# Fitting a nanobody to a PemK/MazF toxin

How can a binder cover a patch where greasy side chains, charges and exposed backbone sit close together? Burying hydrocarbon pays, but stripping water from a polar group costs energy unless a new partner takes its place. That is the problem on this type II toxin-antitoxin system PemK/MazF family toxin from the Terrabacteria group. All structures and outcomes here are computed; none is measured.

Target sequence: MRGDIHRLRAPQGRRGHEQAGERFAVILQSDDLMLSTVLVAPTSRSALPRSFRPTISIGGERTQVLVEQTSAVAPERLGSLVGHVSREELDGIDGALRLALQLD

Starting nanobody: QVQLVESGGGVVQTGDSLMLSCTVSGHISNSYIIGWFRQTPRKQREFVAAIWSSLRVAIYGNSVKGRFTVSRDNAKNMVYLRMNSLKPEDTAVYFCAVLEDLDGDKKNPNSYGYWGQGTQVTVSS

Numbering runs sequentially along each chain, with no antibody scheme. The nanobody's three binding loops, CDR1, CDR2 and CDR3, all touch the toxin. Every substitution is in the nanobody, and each design is compared with the parent sequence, meaning the best so far.

## 1. Does p.Ile51Val/p.Leu55Tyr at least match the parent sequence?

Prediction: No, it falls short.

In the parent's CDR2, Ile51 grazes target Met34 and Leu55 rests on target Ile27. Valine shortens the first side chain, while tyrosine adds a bulky ring and a hydroxyl to the second. No reliable pose emerges, and neither substitution can be blamed individually.

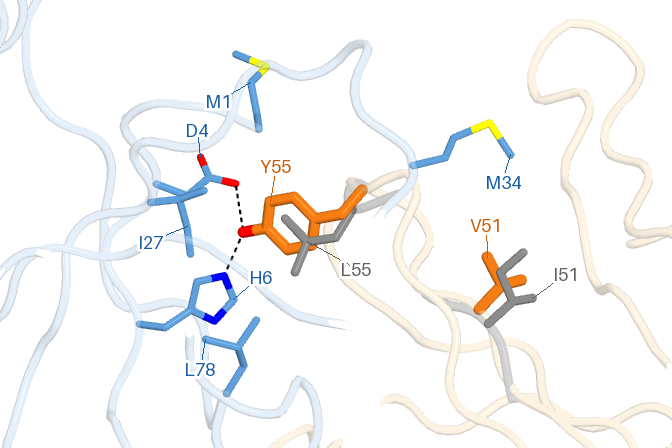
The p.Ile51Val/p.Leu55Tyr substitutions near target Ile27 and Met34, with old side chains gray, new ones orange and target residues blue. Here and below, any dashes link polar atoms that lie close in one sampled model; the text goes by what most predictions agree on, which may be fewer bonds.

## 2. Is p.Arg56Thr a help, a hindrance or neither?

Prediction: Neither, really.

Arg56 in CDR2 lies against target Leu33 and Met34, hydrogen-bonds to the target's Asp31 backbone, and pairs backbone to backbone with target Leu35. Threonine keeps that packing and pairing, and hydrogen-bonds to target Gln29, Ser30 and Leu33 instead. The extra bonds bring no predicted gain, so the parent stays, but arginine's charge appears dispensable.

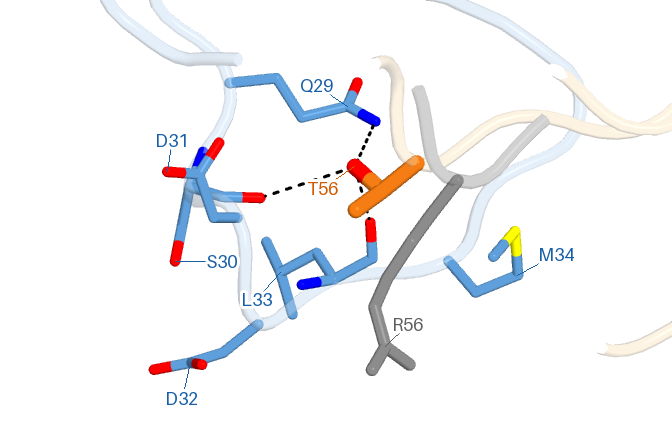
The p.Arg56Thr substitution beside target Gln29, Asp31, Leu33 and Met34.

## 3. Can I order p.Leu55Arg without losing binding?

Prediction: No, binding likely drops sharply.

Arginine puts a long, charged side chain where CDR2's leucine meets target Ile27, and the complex no longer models convincingly. Burying a charge against this hydrophobic strand residue is probably costly.

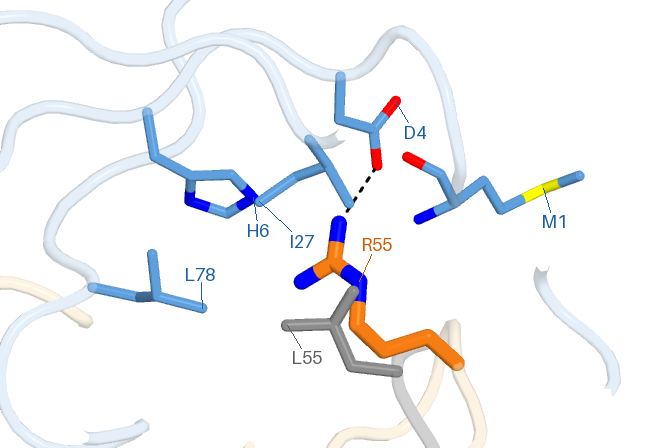
The p.Leu55Arg substitution near target Ile27 and Leu78.

## 4. What does p.Asn30Arg/p.Arg56Leu do to target engagement?

Prediction: Engagement probably strengthens.

Asn30 in CDR1 has no steady partner, whereas arginine forms a salt bridge with target Asp4. In CDR2, Leu56 gives up the hydrogen bond to target Asp31 but keeps the backbone pairing with target Leu35 and nestles against target Asp32, Leu33 and Met34. Both changes make chemical sense, though their shares cannot be separated here. This becomes the parent sequence.

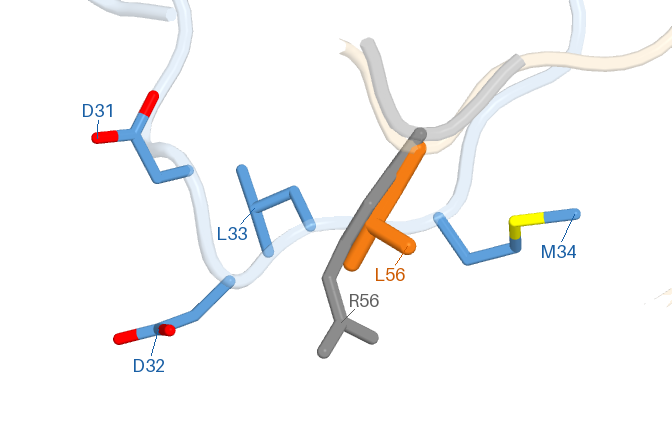
The p.Arg56Leu substitution beside target Asp31, Asp32, Leu33 and Met34.

## 5. Does p.Leu102Ile enhance affinity over the parent?

Prediction: No, affinity is greatly diminished.

Leu102 in CDR3 sits against target Gly79, and its isomer yields no trustworthy pose. Glycine has no side chain, so this is a close fit against backbone. Isoleucine branches nearer its own main chain, which may spoil that fit.

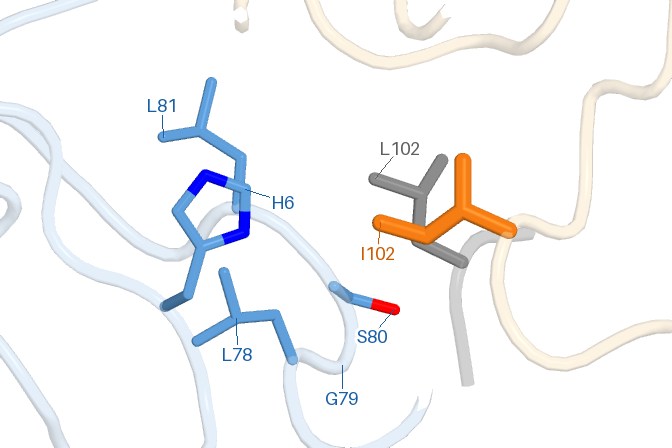
The p.Leu102Ile substitution near target Gly79, Ser80 and Leu81.

## 6. How does p.Asp105Met look for binding?

Prediction: Very poor; binding deteriorates badly.

Asp105 in CDR3 has no lasting contact with the toxin, yet methionine leaves the complex without a dependable pose. The contacts do not explain this. Aspartate may help shape the loop.

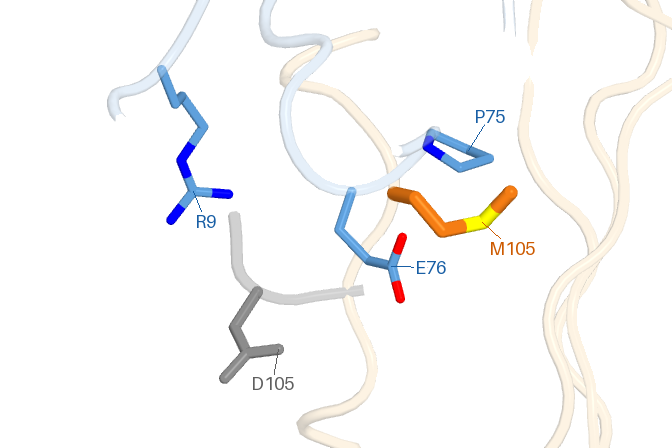
The p.Asp105Met variant laid onto the parent's pose, near target Arg9, Pro75 and Glu76.

## 7. Is p.Leu55Pro at least as good as the parent?

Prediction: Yes, and it surpasses it.

Leucine touches target Ile27, while proline settles against target Val38 and Leu78. Nearby, binder Ile51 now packs against target Met34, and binder Val57 against target Thr37. Proline's compact, nonpolar ring plausibly suits this hydrophobic spot while also stiffening CDR2. The design becomes the new parent.

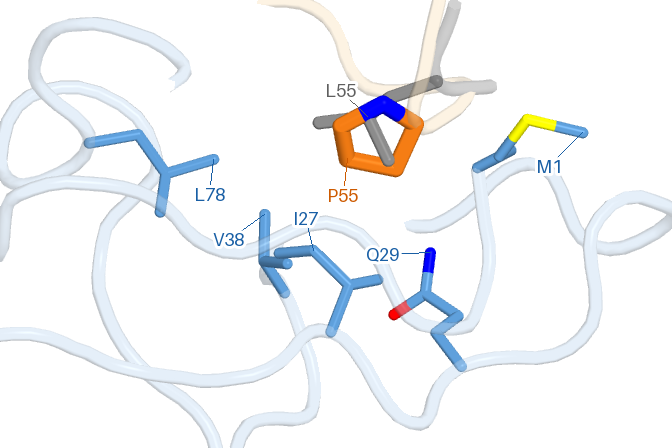
The p.Leu55Pro substitution among target Ile27, Val38 and Leu78.

## 8. What is the verdict on p.Pro55Asn?

Prediction: A major hindrance.

Asparagine is fairly small too, but it offers a polar amide to target Val38 and Leu78 and releases the ring's hold on CDR2. No credible pose results, which suggests that small size alone is not enough.

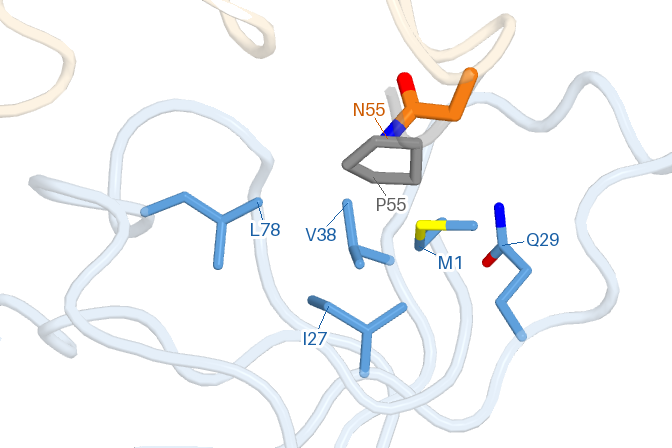
The p.Pro55Asn variant laid onto the parent's pose, near target Ile27, Val38 and Leu78.

## 9. Is p.Ile59Lys/p.Lys106Tyr safe to order?

Prediction: No, expect a large loss of binding.

Ile59 in CDR2 covers the target's helical Pro75 and Glu76. Lys106 in CDR3 hydrogen-bonds to the backbone of target Glu76 and Leu78, despite the like charge of target Arg9 nearby. The pair adds charge at a packing position and removes it from a bonding one. The resulting pose is unreliable, and either substitution could be responsible.

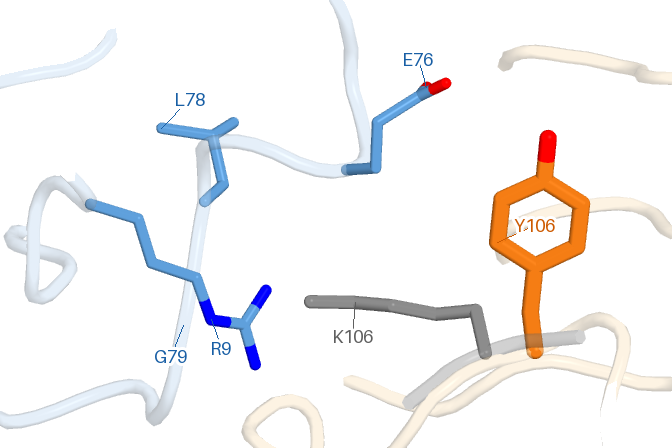
The p.Lys106Tyr substitution near target Arg9, Glu76 and Leu78.

## 10. How does p.Leu102Val affect engagement?

Prediction: Engagement is probably much weaker.

The shorter CDR3 side chain touches target Ser80 instead of Gly79. Binder Asp103 loses its salt bridge to target Arg7, and even binder Leu56 loses its backbone pairing with target Leu35. Valine branches early, as isoleucine does, so leucine's shape may help seat the whole nanobody.

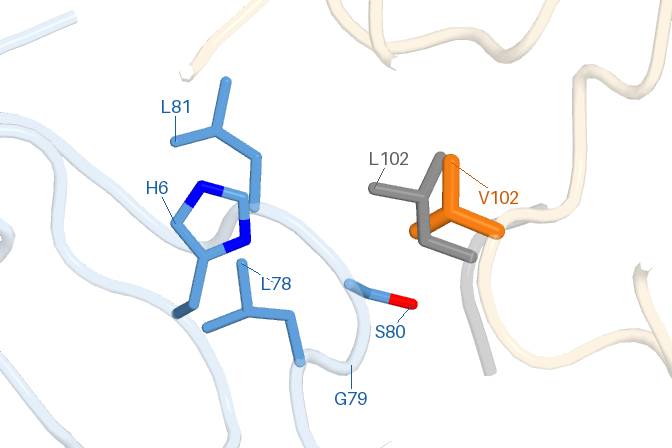
The p.Leu102Val substitution near target Gly79, Ser80 and Leu81.

## 11. Does p.Val57Phe/p.Leu102Tyr show enhanced affinity?

Prediction: No, it is severely diminished.

Val57 in CDR2 fits among target Ser36, Thr37, Val38 and Pro75, while CDR3's Leu102 lies against target Gly79. With aromatic rings at both, no convincing complex forms in the model. Crowding at either position is a reasonable guess.

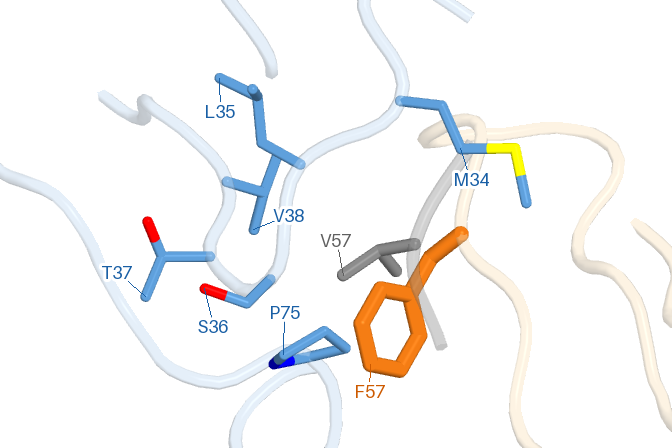
The p.Val57Phe substitution near target Ser36, Thr37, Val38 and Pro75.

## 12. What is the outlook for p.Asp103His?

Prediction: Poor, with far weaker binding.

Asp103 in CDR3 makes a salt bridge with target Arg7 and hydrogen-bonds to both the side chain and backbone of target Ser80. Histidine is larger and lacks the negative charge, so it probably cannot maintain this network. Its pose remains uncertain.

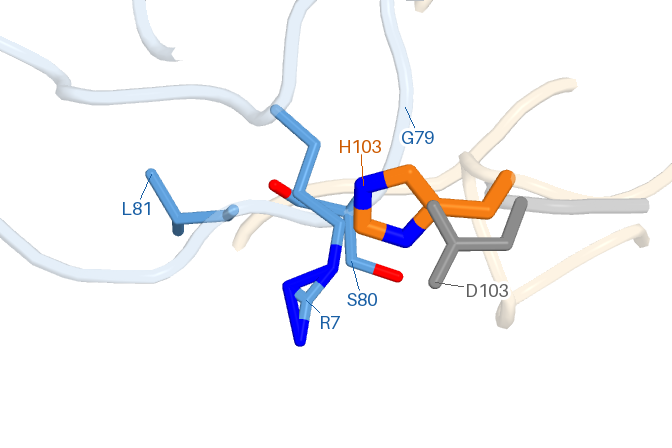
The p.Asp103His variant laid onto the parent's pose, near target Arg7 and Ser80.

## 13. Does p.Arg30Gly clear the bar set by the parent?

Prediction: No, it falls short.

Arg30 in CDR1 pairs with target Asp4 and leans on target Leu81. Glycine loses the salt bridge and only brushes the leucine. This single substitution suggests that arginine earns its place, probably through both charge and reach.

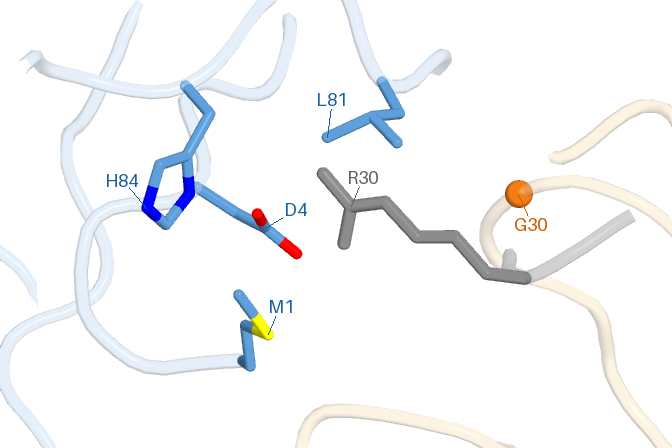
The p.Arg30Gly substitution near target Asp4 and Leu81.

## 14. Does p.Pro55Leu/p.Leu56Arg help, hinder or do neither?

Prediction: It hinders.

Both CDR2 positions return to their starting residues. Leu55 goes back to target Ile27, abandoning target Val38 and Leu78. Arg56 spreads along the target loop from Asp31 to Met34, but without the backbone pairing to target Leu35. The result agrees with proline's advantage in design 7, though the arginine may also contribute.

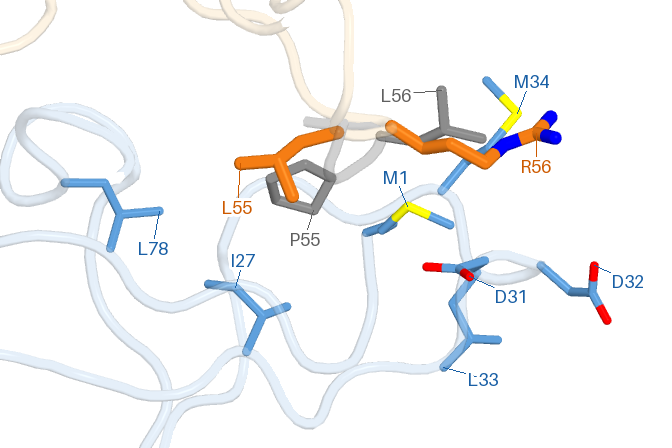
The p.Pro55Leu/p.Leu56Arg substitutions near target Ile27, Asp31, Met34 and Leu78.

## 15. Can I order p.Val57Leu and keep binding intact?

Prediction: No, binding likely drops.

Leucine keeps valine's contacts with target Thr37, Val38 and Pro75 but loses target Ser36. Its CDR2 neighbors suffer too: Pro55 leaves target Val38, Leu56 unpairs from target Leu35, and Ile59 leaves target Glu76. One extra carbon seems enough to nudge the loop out of place.

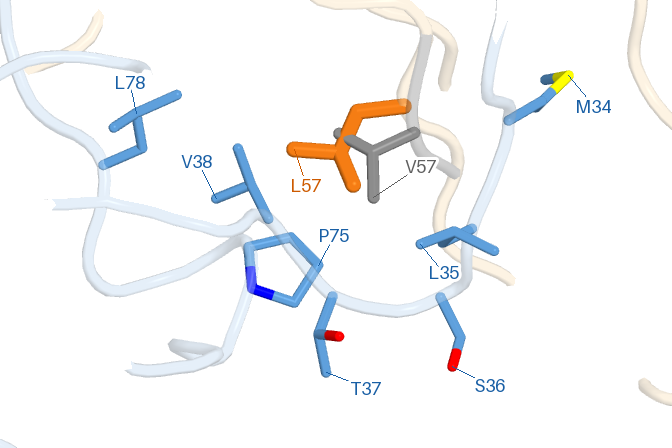
The p.Val57Leu substitution among target Ser36, Thr37, Val38 and Pro75.

## 16. What follows from p.Ser31Asn/p.Lys106Asn?

Prediction: Probably far weaker engagement.

In CDR1, Asn31 touches target Leu81 just as serine does. In CDR3, Asn106 scarcely reaches target Glu76, and lysine's hydrogen bonds to the target's Glu76 and Leu78 backbone vanish. New bonds from the CDR3 backbone to target Arg9 do not compensate. Losing lysine is the likelier cause, although it is never replaced on its own.

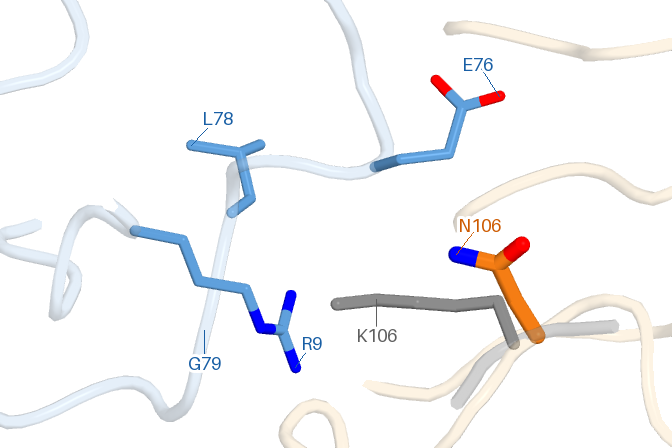
The p.Lys106Asn substitution near target Arg9, Glu76 and Leu78.

## 17. Is affinity enhanced by p.Ser54Gly/p.Pro55Arg?

Prediction: No, it is much diminished.

In CDR2, Ser54 hydrogen-bonds to the backbone of target Met1, and Pro55 rests on target Val38 and Leu78. The substitutions remove a hydroxyl, loosen the loop and bring charge to a greasy surface. No stable pose is predicted, echoing design 3, though glycine's share is unknown.

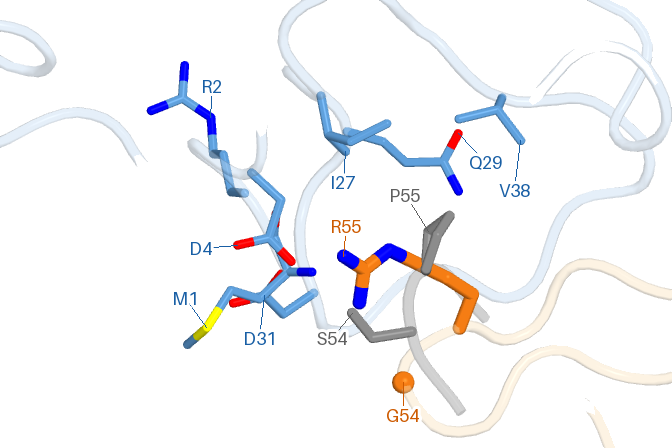
The p.Ser54Gly/p.Pro55Arg variant laid onto the parent's pose, near target Met1, Ile27 and Val38.

## 18. How does p.Ala58Tyr look?

Prediction: Promising; binding improves.

Ala58 in CDR2 only skims the target. Tyrosine lies along target Met34, Leu35 and Ser36, and its backbone hydrogen-bonds to that of target Leu35. Binder Val57 gives up target Ser36 and Thr37, but the ring appears to cover enough unused surface to outweigh that. The substitution is kept.

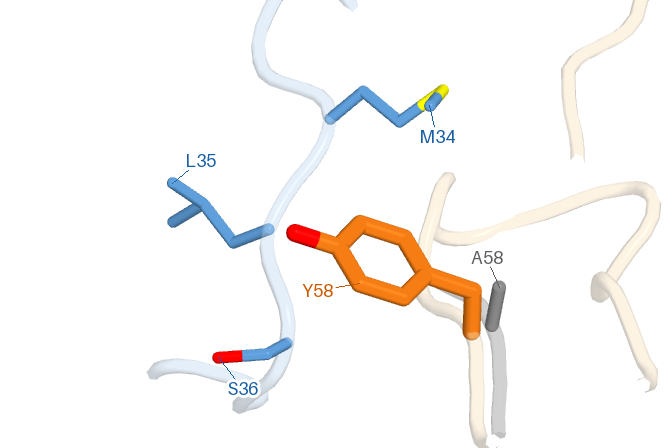
The p.Ala58Tyr substitution beside target Met34, Leu35 and Ser36.

## What this target wants

Design 18 is the best overall, carrying p.Asn30Arg/p.Leu55Pro/p.Arg56Leu/p.Ala58Tyr. Its interface is modelled with confidence, and its predicted binding is far better than the starting nanobody's.

Final nanobody: QVQLVESGGGVVQTGDSLMLSCTVSGHISRSYIIGWFRQTPRKQREFVAAIWSSPLVYIYGNSVKGRFTVSRDNAKNMVYLRMNSLKPEDTAVYFCAVLEDLDGDKKNPNSYGYWGQGTQVTVSS

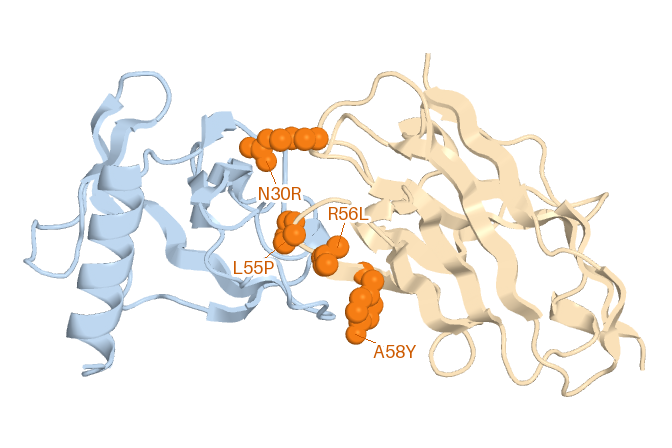
The final complex, with the target pale blue, the binder pale orange and side chains that differ from the start as orange spheres.

The predictions favor a closely fitted, mostly nonpolar CDR2. Binder position 55 prefers proline against target Val38 and Leu78, and position 57 prefers compact valine near target Pro75, which binder Trp52 and Ile59 also cover. Position 58 has room for tyrosine. Position 56 is more tolerant, and its backbone joins that of Tyr58 in bonding to target Leu35.

Around this core, the models favor charges with specific partners: binder Arg30 for target Asp4, binder Asp103 for target Arg7 and Ser80, and probably binder Lys106 for the backbone of target Glu76 and Leu78. Binder Leu102 supplies the preferred shape against target Gly79.

They argue against polar or charged side chains at binder position 55, extra bulk at 57, and even conservative swaps at 102. Binder Asp105 is also best left alone, although it makes no steady contact with the target.